Reshaping a nanobody against a DUF427 protein

The target is a DUF427 domain-containing protein from an unclassified Rothia, possibly just one domain of it: MRRYTVRAVASGQEIARTSDALLIEGNFYFPSHDVISEALEPARLRTLCVWKGIARYQHVIVNGERISHGAWVYPLPLPWAWFVKGRVAFDVTQGIDVVQESTQTDINSRENRG

The starting binder is a 124-residue nanobody: QVQLVESGGGLVQAGDSLTLSCAASGRTSSIIMLGWFRQHPGKEREFVASIDVADGSTYYADSVKGRFTISRDDVKNMVYLQMNSLKPEDTAVYYCAAPLPRRFSGAWEITMYWGQGTQVTVSS

Predicted complex (target, then binder):
Amino acid sequence: MRRYTVRAVASGQEIARTSDALLIEGNFYFPSHDVISEALEPARLRTLCVWKGIARYQHVIVNGERISHGAWVYPLPLPWAWFVKGRVAFDVTQGIDVVQESTQTDINSRENRG
Amino acid sequence: QVQLVESGGGLVQAGDSLTLSCAASGRTSSIIMLGWFRQHPGKEREFVASIDVADGSTYYADSVKGRFTISRDDVKNMVYLQMNSLKPEDTAVYYCAAPLPRRFSGAWEITMYWGQGTQVTVSS
Repeated sequence: MRRYTVRAVASGQEIARTSDALLIEGNFYFPSHDVISEALEPARLRTLCVWKGIARYQHVIVNGERISHGAWVYPLPLPWAWFVKGRVAFDVTQGIDVVQESTQTDINSRENRG
Repeated sequence: QVQLVESGGGLVQAGDSLTLSCAASGRTSSIIMLGWFRQHPGKEREFVASIDVADGSTYYADSVKGRFTISRDDVKNMVYLQMNSLKPEDTAVYYCAAPLPRRFSGAWEITMYWGQGTQVTVSS
């Protein structure tokens, strides 16, 4: 599995890193244990996804900046969507990047593609 | 690259029973969950029922629990929704759905696949 990291664009500060990301409807979902918990502040916003359930939003705190509602999680998804439970997604439109990095084997292959 | 085709919808009276079928074809070996959703006129789709392909575990929306039963025929790649004690509020287009994982750029992408839908109309 290739490694993905979440970084604040302005500072380059890492917020999350995993080799176990899921891509769902254009958003990368990170296991909660792979996210820097100090970078997340609970927010009140909730939204409903028809097949995943209720998303709970969080503010992203990085280098003294607060990115309002920059992350969300499904803590109690619909049972059939169990695979998303507790994973954190990030709003890449708000100065947050998800950057793909390679494992040792994948790094060699990617570097040859230029 | 999974196709889901629903059948069995129709017009019935309140209190009647109806069985919907969903035929899965294509790369069905990667299907891990199958479910039913429904869409009332002018509303968003809502979850109805699901079944885990590996262990057969089932889950139901509260509004249908005790009245609907989901089941699967592994040999035929068919999923069924037995609907009993139908009510006018069950009137909807019913969709079969499956979340499928595939490799994408070094990660797992999960894509929702939907059938075309089958109309169920329950008259009072």

The site has two parts. One is an aromatic patch formed by target Trp51, Trp80 and Phe83, which faces the nanobody's framework and all three CDR loops. The other includes the target's N-terminus and its Leu22–Ile24 strand, where CDR3 makes backbone hydrogen bonds. Nanobody residues are numbered sequentially, without an antibody scheme. All structures and binding outcomes here are computational estimates, and none has been measured. Each trial modifies the best design so far and is compared with it.

The first trial, G35I/F104S, is predicted to destabilize the complex greatly. Binder Gly35 in CDR1 only grazes target Trp80, while Phe104 in CDR3 rests on target Leu23, and the variant has no reliable pose. Isoleucine may crowd the tryptophan, but the two substitutions cannot be separated.

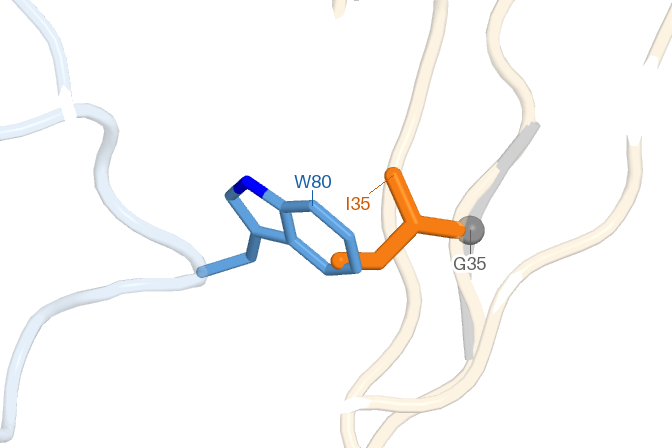
G35I overlaid on the earlier design's pose near target Trp80, with the old side chain gray, the new one orange and target residues blue. Only one of the repeated predictions is pictured each time, with dashes for its possible hydrogen bonds; the discussion ignores those that don't recur across predictions.

With G106Y/I110P, predicted binding is far weaker, and no pose can be trusted. Both original CDR3 residues make backbone hydrogen bonds, Gly106 with target Arg2 and Ile110 with target Leu23. Proline has no amide hydrogen to donate, so it could disrupt that pairing, though the tyrosine may also contribute.

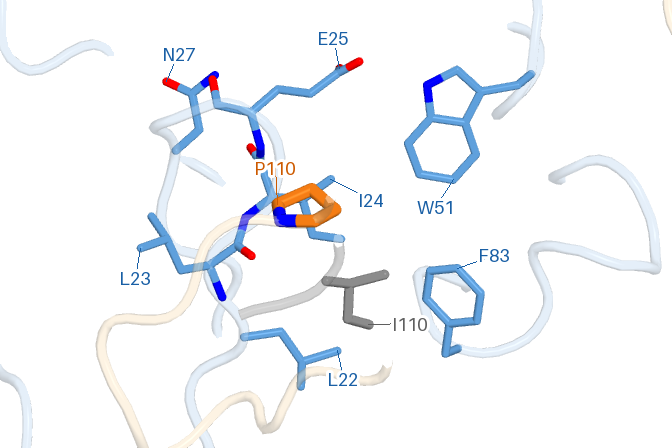
I110P overlaid on the earlier pose, near target Leu22, Leu23, Ile24 and Phe83.

M112P is predicted to stabilize the complex and is carried forward. Late in CDR3, methionine touches target Trp51 and Trp80, whereas proline keeps only Trp51. The contacts do not explain the gain; perhaps proline stiffens the loop in a useful shape.

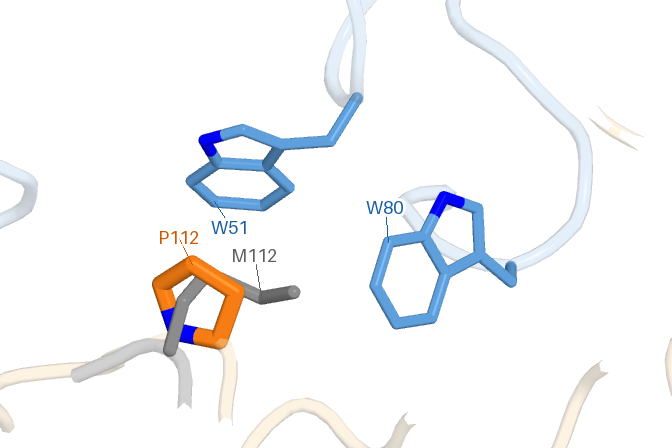
M112P with target Trp51 and Trp80.

E109D is far inferior by the score. Binder Glu109 lies against target Leu23, and the aspartate variant cannot be placed with confidence. The charge is unchanged, which suggests that glutamate's length or backbone preference matters in this stretch of CDR3.

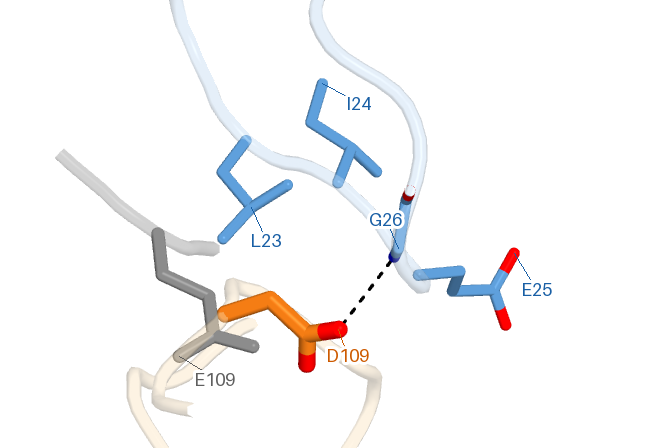
E109D with target Leu23, Ile24, Glu25 and Gly26.

A98V/I110Y makes predicted binding much weaker. Binder Ala98 in CDR3 just brushes target Trp80, and Ile110 sits against target Leu22 and Phe83. Both substitutions add bulk, and either could account for the lack of a dependable pose.

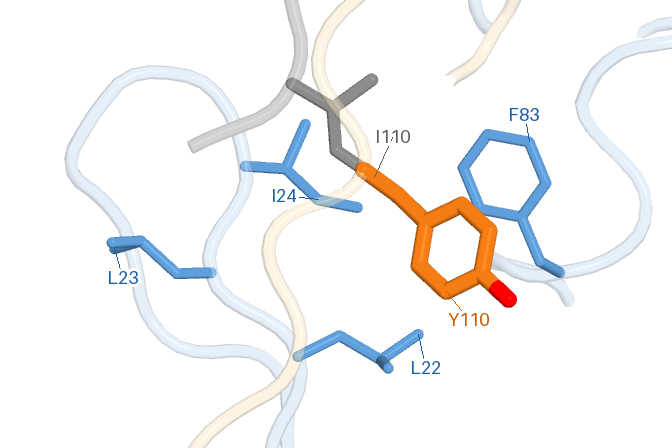
I110Y with target Leu22, Leu23, Ile24 and Phe83.

P99I is predicted to stabilize the complex greatly, and it joins M112P in the best design so far. This CDR3 proline contacts target Trp80 and Phe83. Isoleucine keeps both and reaches Trp51 too, while binder Ser50 regains its contact with Trp80. A branched aliphatic side chain seems to fill the space among the three rings well.

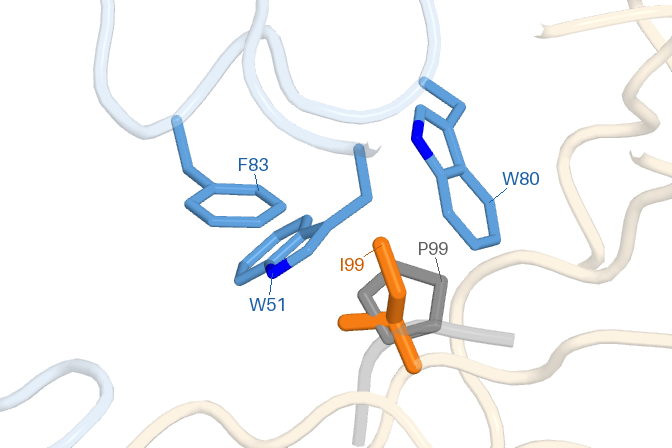
P99I with target Trp51, Trp80 and Phe83.

At the same position, I99W is far inferior by the score. Isoleucine's fit against the three target rings gives way to an uncertain pose. Tryptophan is also hydrophobic, but probably too large and rigid for this space.

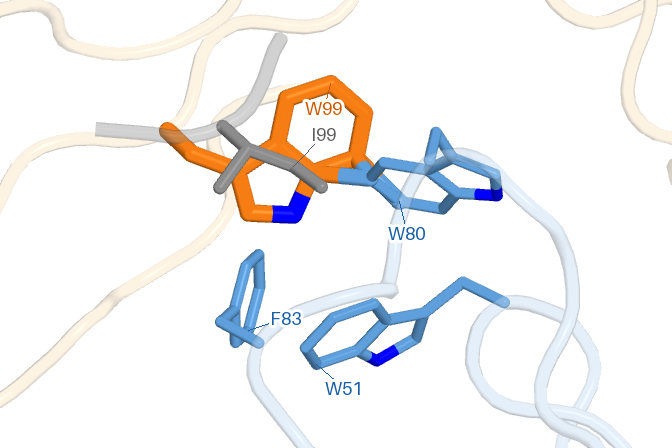
I99W with target Trp51, Trp80 and Phe83.

W108L leaves predicted binding about the same, so tryptophan stays. The CDR3 side chain trades target Met1 for Leu22, while its backbone remains hydrogen-bonded to target Leu23. That pairing may matter more than which hydrophobic group is attached.

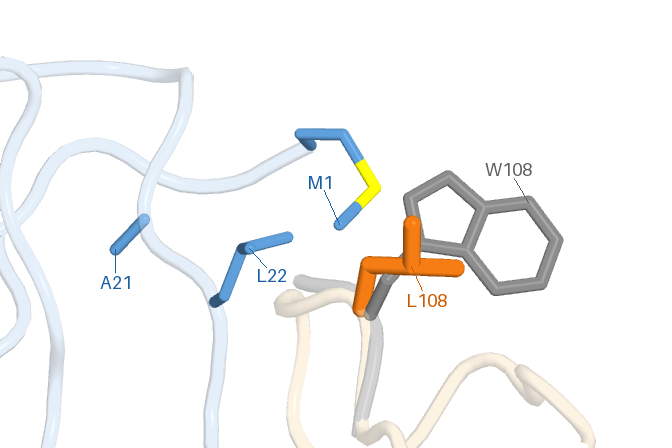
W108L with target Met1, Ala21 and Leu22.

With Y59D/A107V, predicted binding is stronger, and both substitutions are kept. In CDR2, aspartate touches target Pro79 just as tyrosine did. In CDR3, alanine makes only glancing contacts, but valine nestles against target Tyr4, Ala21, Leu22, Leu23 and Phe28. Binder Arg103 also gains target Met1, while Ser105 loses its side-chain hydrogen bond to target Gln100. Filling a hydrophobic hollow is a plausible explanation, but neither substitution is tested alone.

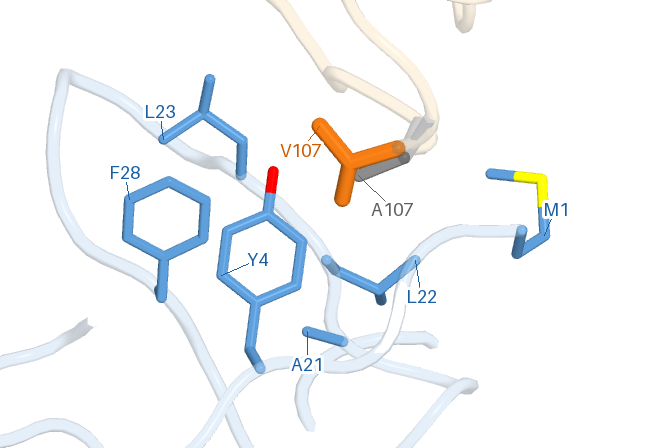
A107V with target Met1, Tyr4, Ala21, Leu22, Leu23 and Phe28.

I99H is predicted to destabilize the complex severely. Histidine touches the same three target rings as isoleucine and adds a hydrogen bond to the Trp80 backbone, and binder Phe47 picks up Trp80 as well. The added contacts apparently cannot pay for burying a flat, polar ring in nonpolar surroundings.

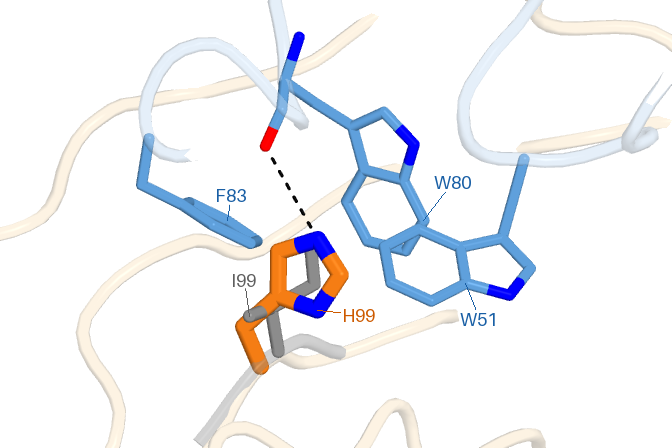
I99H with target Trp51, Trp80 and Phe83.

F104R scores about level and is not adopted. Phenylalanine's contact with target Leu23 disappears, and arginine finds no lasting partner. This contact seems dispensable, which points suspicion toward G35I in the first trial without proving it responsible.

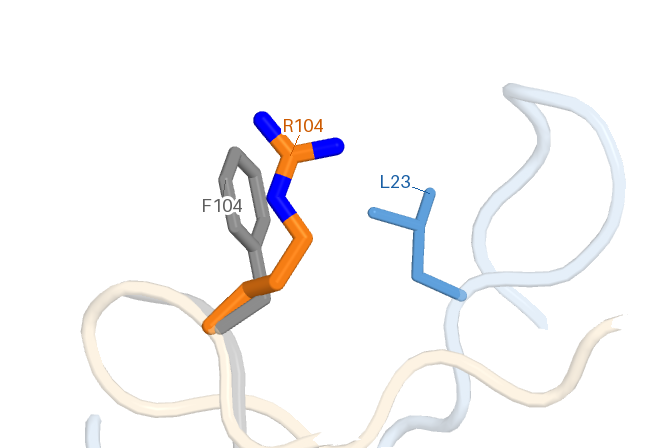
F104R with target Leu23.

S50N gives weaker predicted binding. Like serine, asparagine at this CDR2 position lies against target Trp80, and it adds a hydrogen bond to that residue's backbone. The larger amide may cost more in crowding or lost hydration than the bond returns.

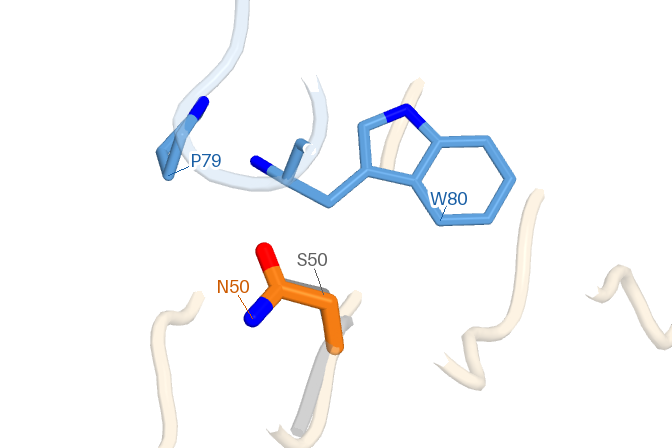
S50N with target Pro79 and Trp80.

For E109Y, predicted binding is far weaker. Tyrosine retains glutamate's contact with target Leu23, but its neighbours lose theirs: binder Phe104 with target Leu23, Ser105 with Gln100, and Val107 with Ala21. The ring probably shifts the loop. Along with E109D, this suggests that CDR3 needs glutamate's particular shape and chemistry to sit properly.

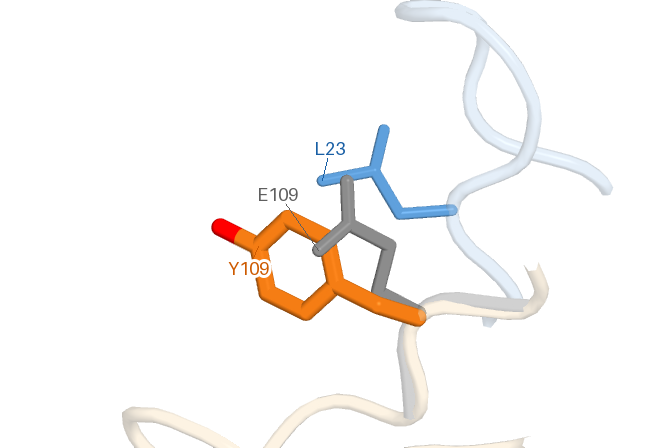
E109Y with target Leu23.

G35M/I99Y is far inferior by the score and yields no credible pose. Both substitutions enlarge binder residues facing target Trp80. Tyrosine's presence fits the poor showing of other aromatic rings at position 99, though methionine could be crowding the site too.

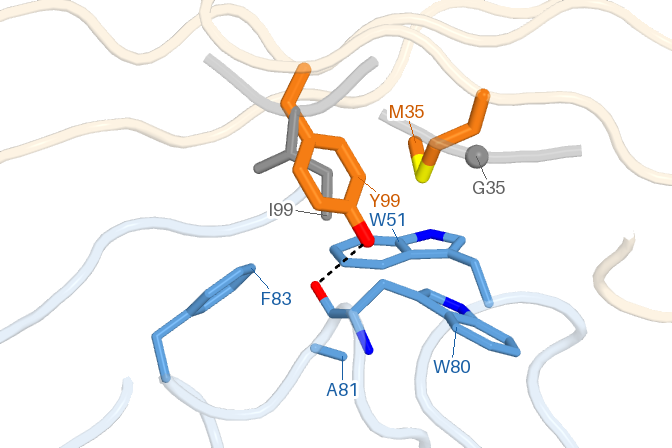
G35M/I99Y with target Trp51, Trp80, Ala81 and Phe83.

S105N has little effect on predicted binding, and serine is retained. This CDR3 residue hydrogen-bonds to target Gln100 through its own backbone, which asparagine does equally well.

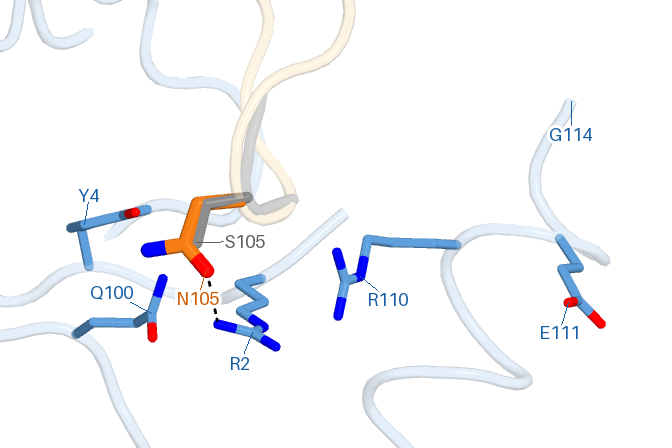
S105N with target Arg2, Tyr4, Gln100, Arg110, Glu111 and Gly114.

I110F is predicted to destabilize the complex. Phenylalanine preserves the contacts with target Leu22 and Phe83 and the backbone pairing with Leu23, so no lost partner explains the result. Isoleucine may simply fit better and favor the extended backbone, consistent with the earlier pairs containing proline or tyrosine here.

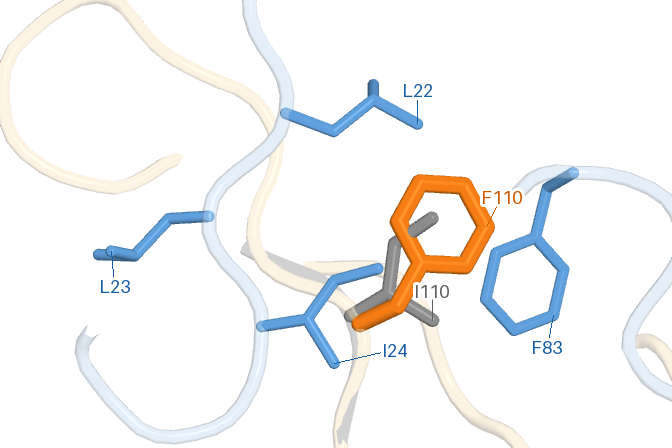
I110F with target Leu22, Leu23, Ile24 and Phe83.

I99P, which restores the starting residue, is inferior by the score. Proline holds target Trp80 and Phe83 but lets go of Trp51, and a new contact between binder Phe47 and Trp80 does not compensate. This supports the idea that isoleucine helps by bridging all three rings.

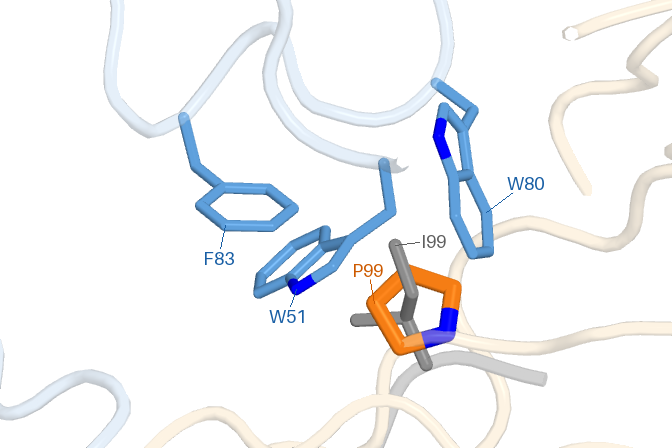
I99P with target Trp51, Trp80 and Phe83.

With S105F, predicted binding is essentially unchanged, so serine again stays. The backbone hydrogen bond to target Gln100 survives even with a large ring attached, suggesting that this side chain has room to spare.

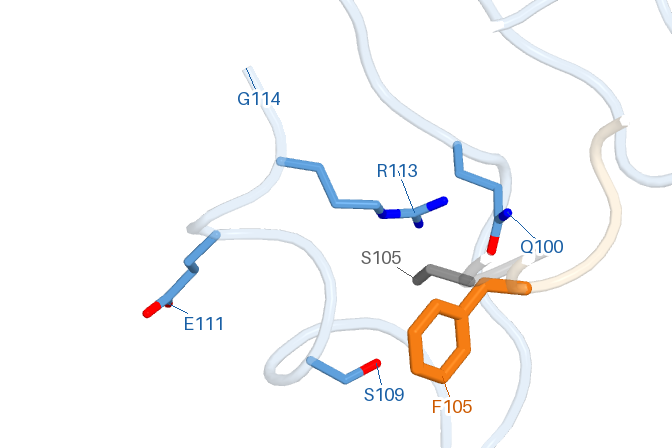
S105F with target Gln100, Ser109, Glu111, Arg113 and Gly114.

S50R/G106Y is predicted to destabilize the complex greatly. Arginine reaches target Pro79 as well as Trp80, while tyrosine leans on target Arg2 but loses glycine's backbone pairing with it. A few contacts appear elsewhere, including binder Met33 with target Trp82, but binder Ile99 loses target Trp51, Phe37 loses Leu78, and Arg103 loses Met1. Both parts of the interface are disturbed, and either substitution could be the cause.

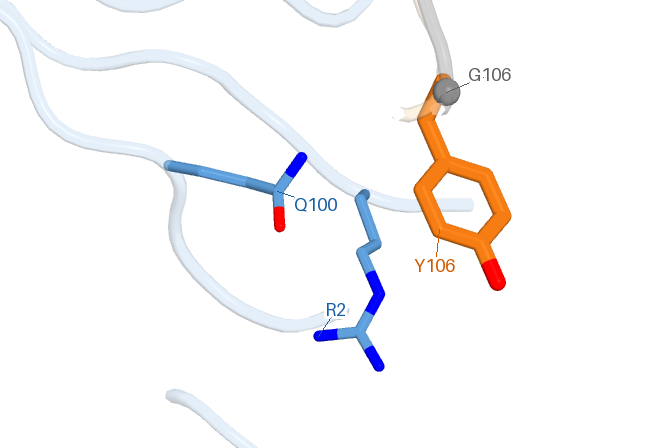
G106Y with target Arg2 and Gln100.

The best design overall carries Y59D/P99I/A107V/M112P. Its modelled interface is confident, and its predicted binding is far stronger than that of the starting nanobody: QVQLVESGGGLVQAGDSLTLSCAASGRTSSIIMLGWFRQHPGKEREFVASIDVADGSTDYADSVKGRFTISRDDVKNMVYLQMNSLKPEDTAVYYCAAILPRRFSGVWEITPYWGQGTQVTVSS

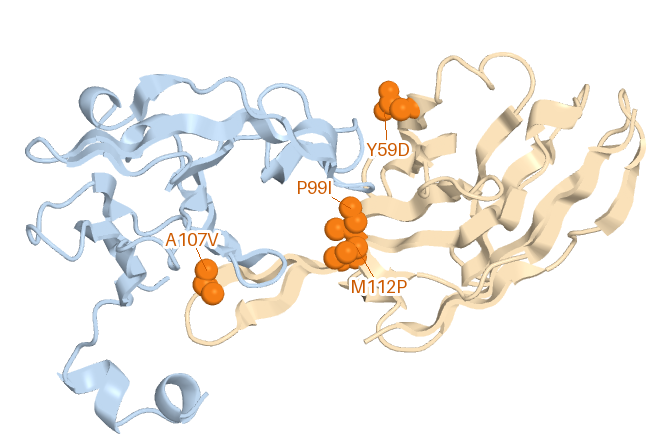
The final complex, with the target pale blue, the binder pale orange and the side chains that differ from the start as orange spheres.

Against this target, the predictions favor a close, mostly nonpolar fit around its Trp51, Trp80 and Phe83. Isoleucine at binder position 99 touches all three, supported by Met33, Phe37, Ala97 and a small Ser50, with proline preferred to methionine at 112. Aromatic rings at 99 are best avoided, and an extra hydrogen bond from 99 or 50 does not make up for an unsuitable side chain. Gly35 and Ala98 are safest left small, although they were changed only in pairs.

Along the target's strand and N-terminus, the predictions favor keeping the backbone hydrogen bonds from binder positions 108 and 110 to target Leu23, and from Gly106 to target Arg2. Position 110 does best with isoleucine, and 109 with glutamate rather than aspartate or tyrosine. Valine at 107 appears to suit the hollow by target Tyr4 and Phe28, though it shares the credit with Asp59. Binder positions 104, 105 and 108 tolerate the replacements tried singly, making them the likeliest places to vary a side chain, provided the backbone stays in place.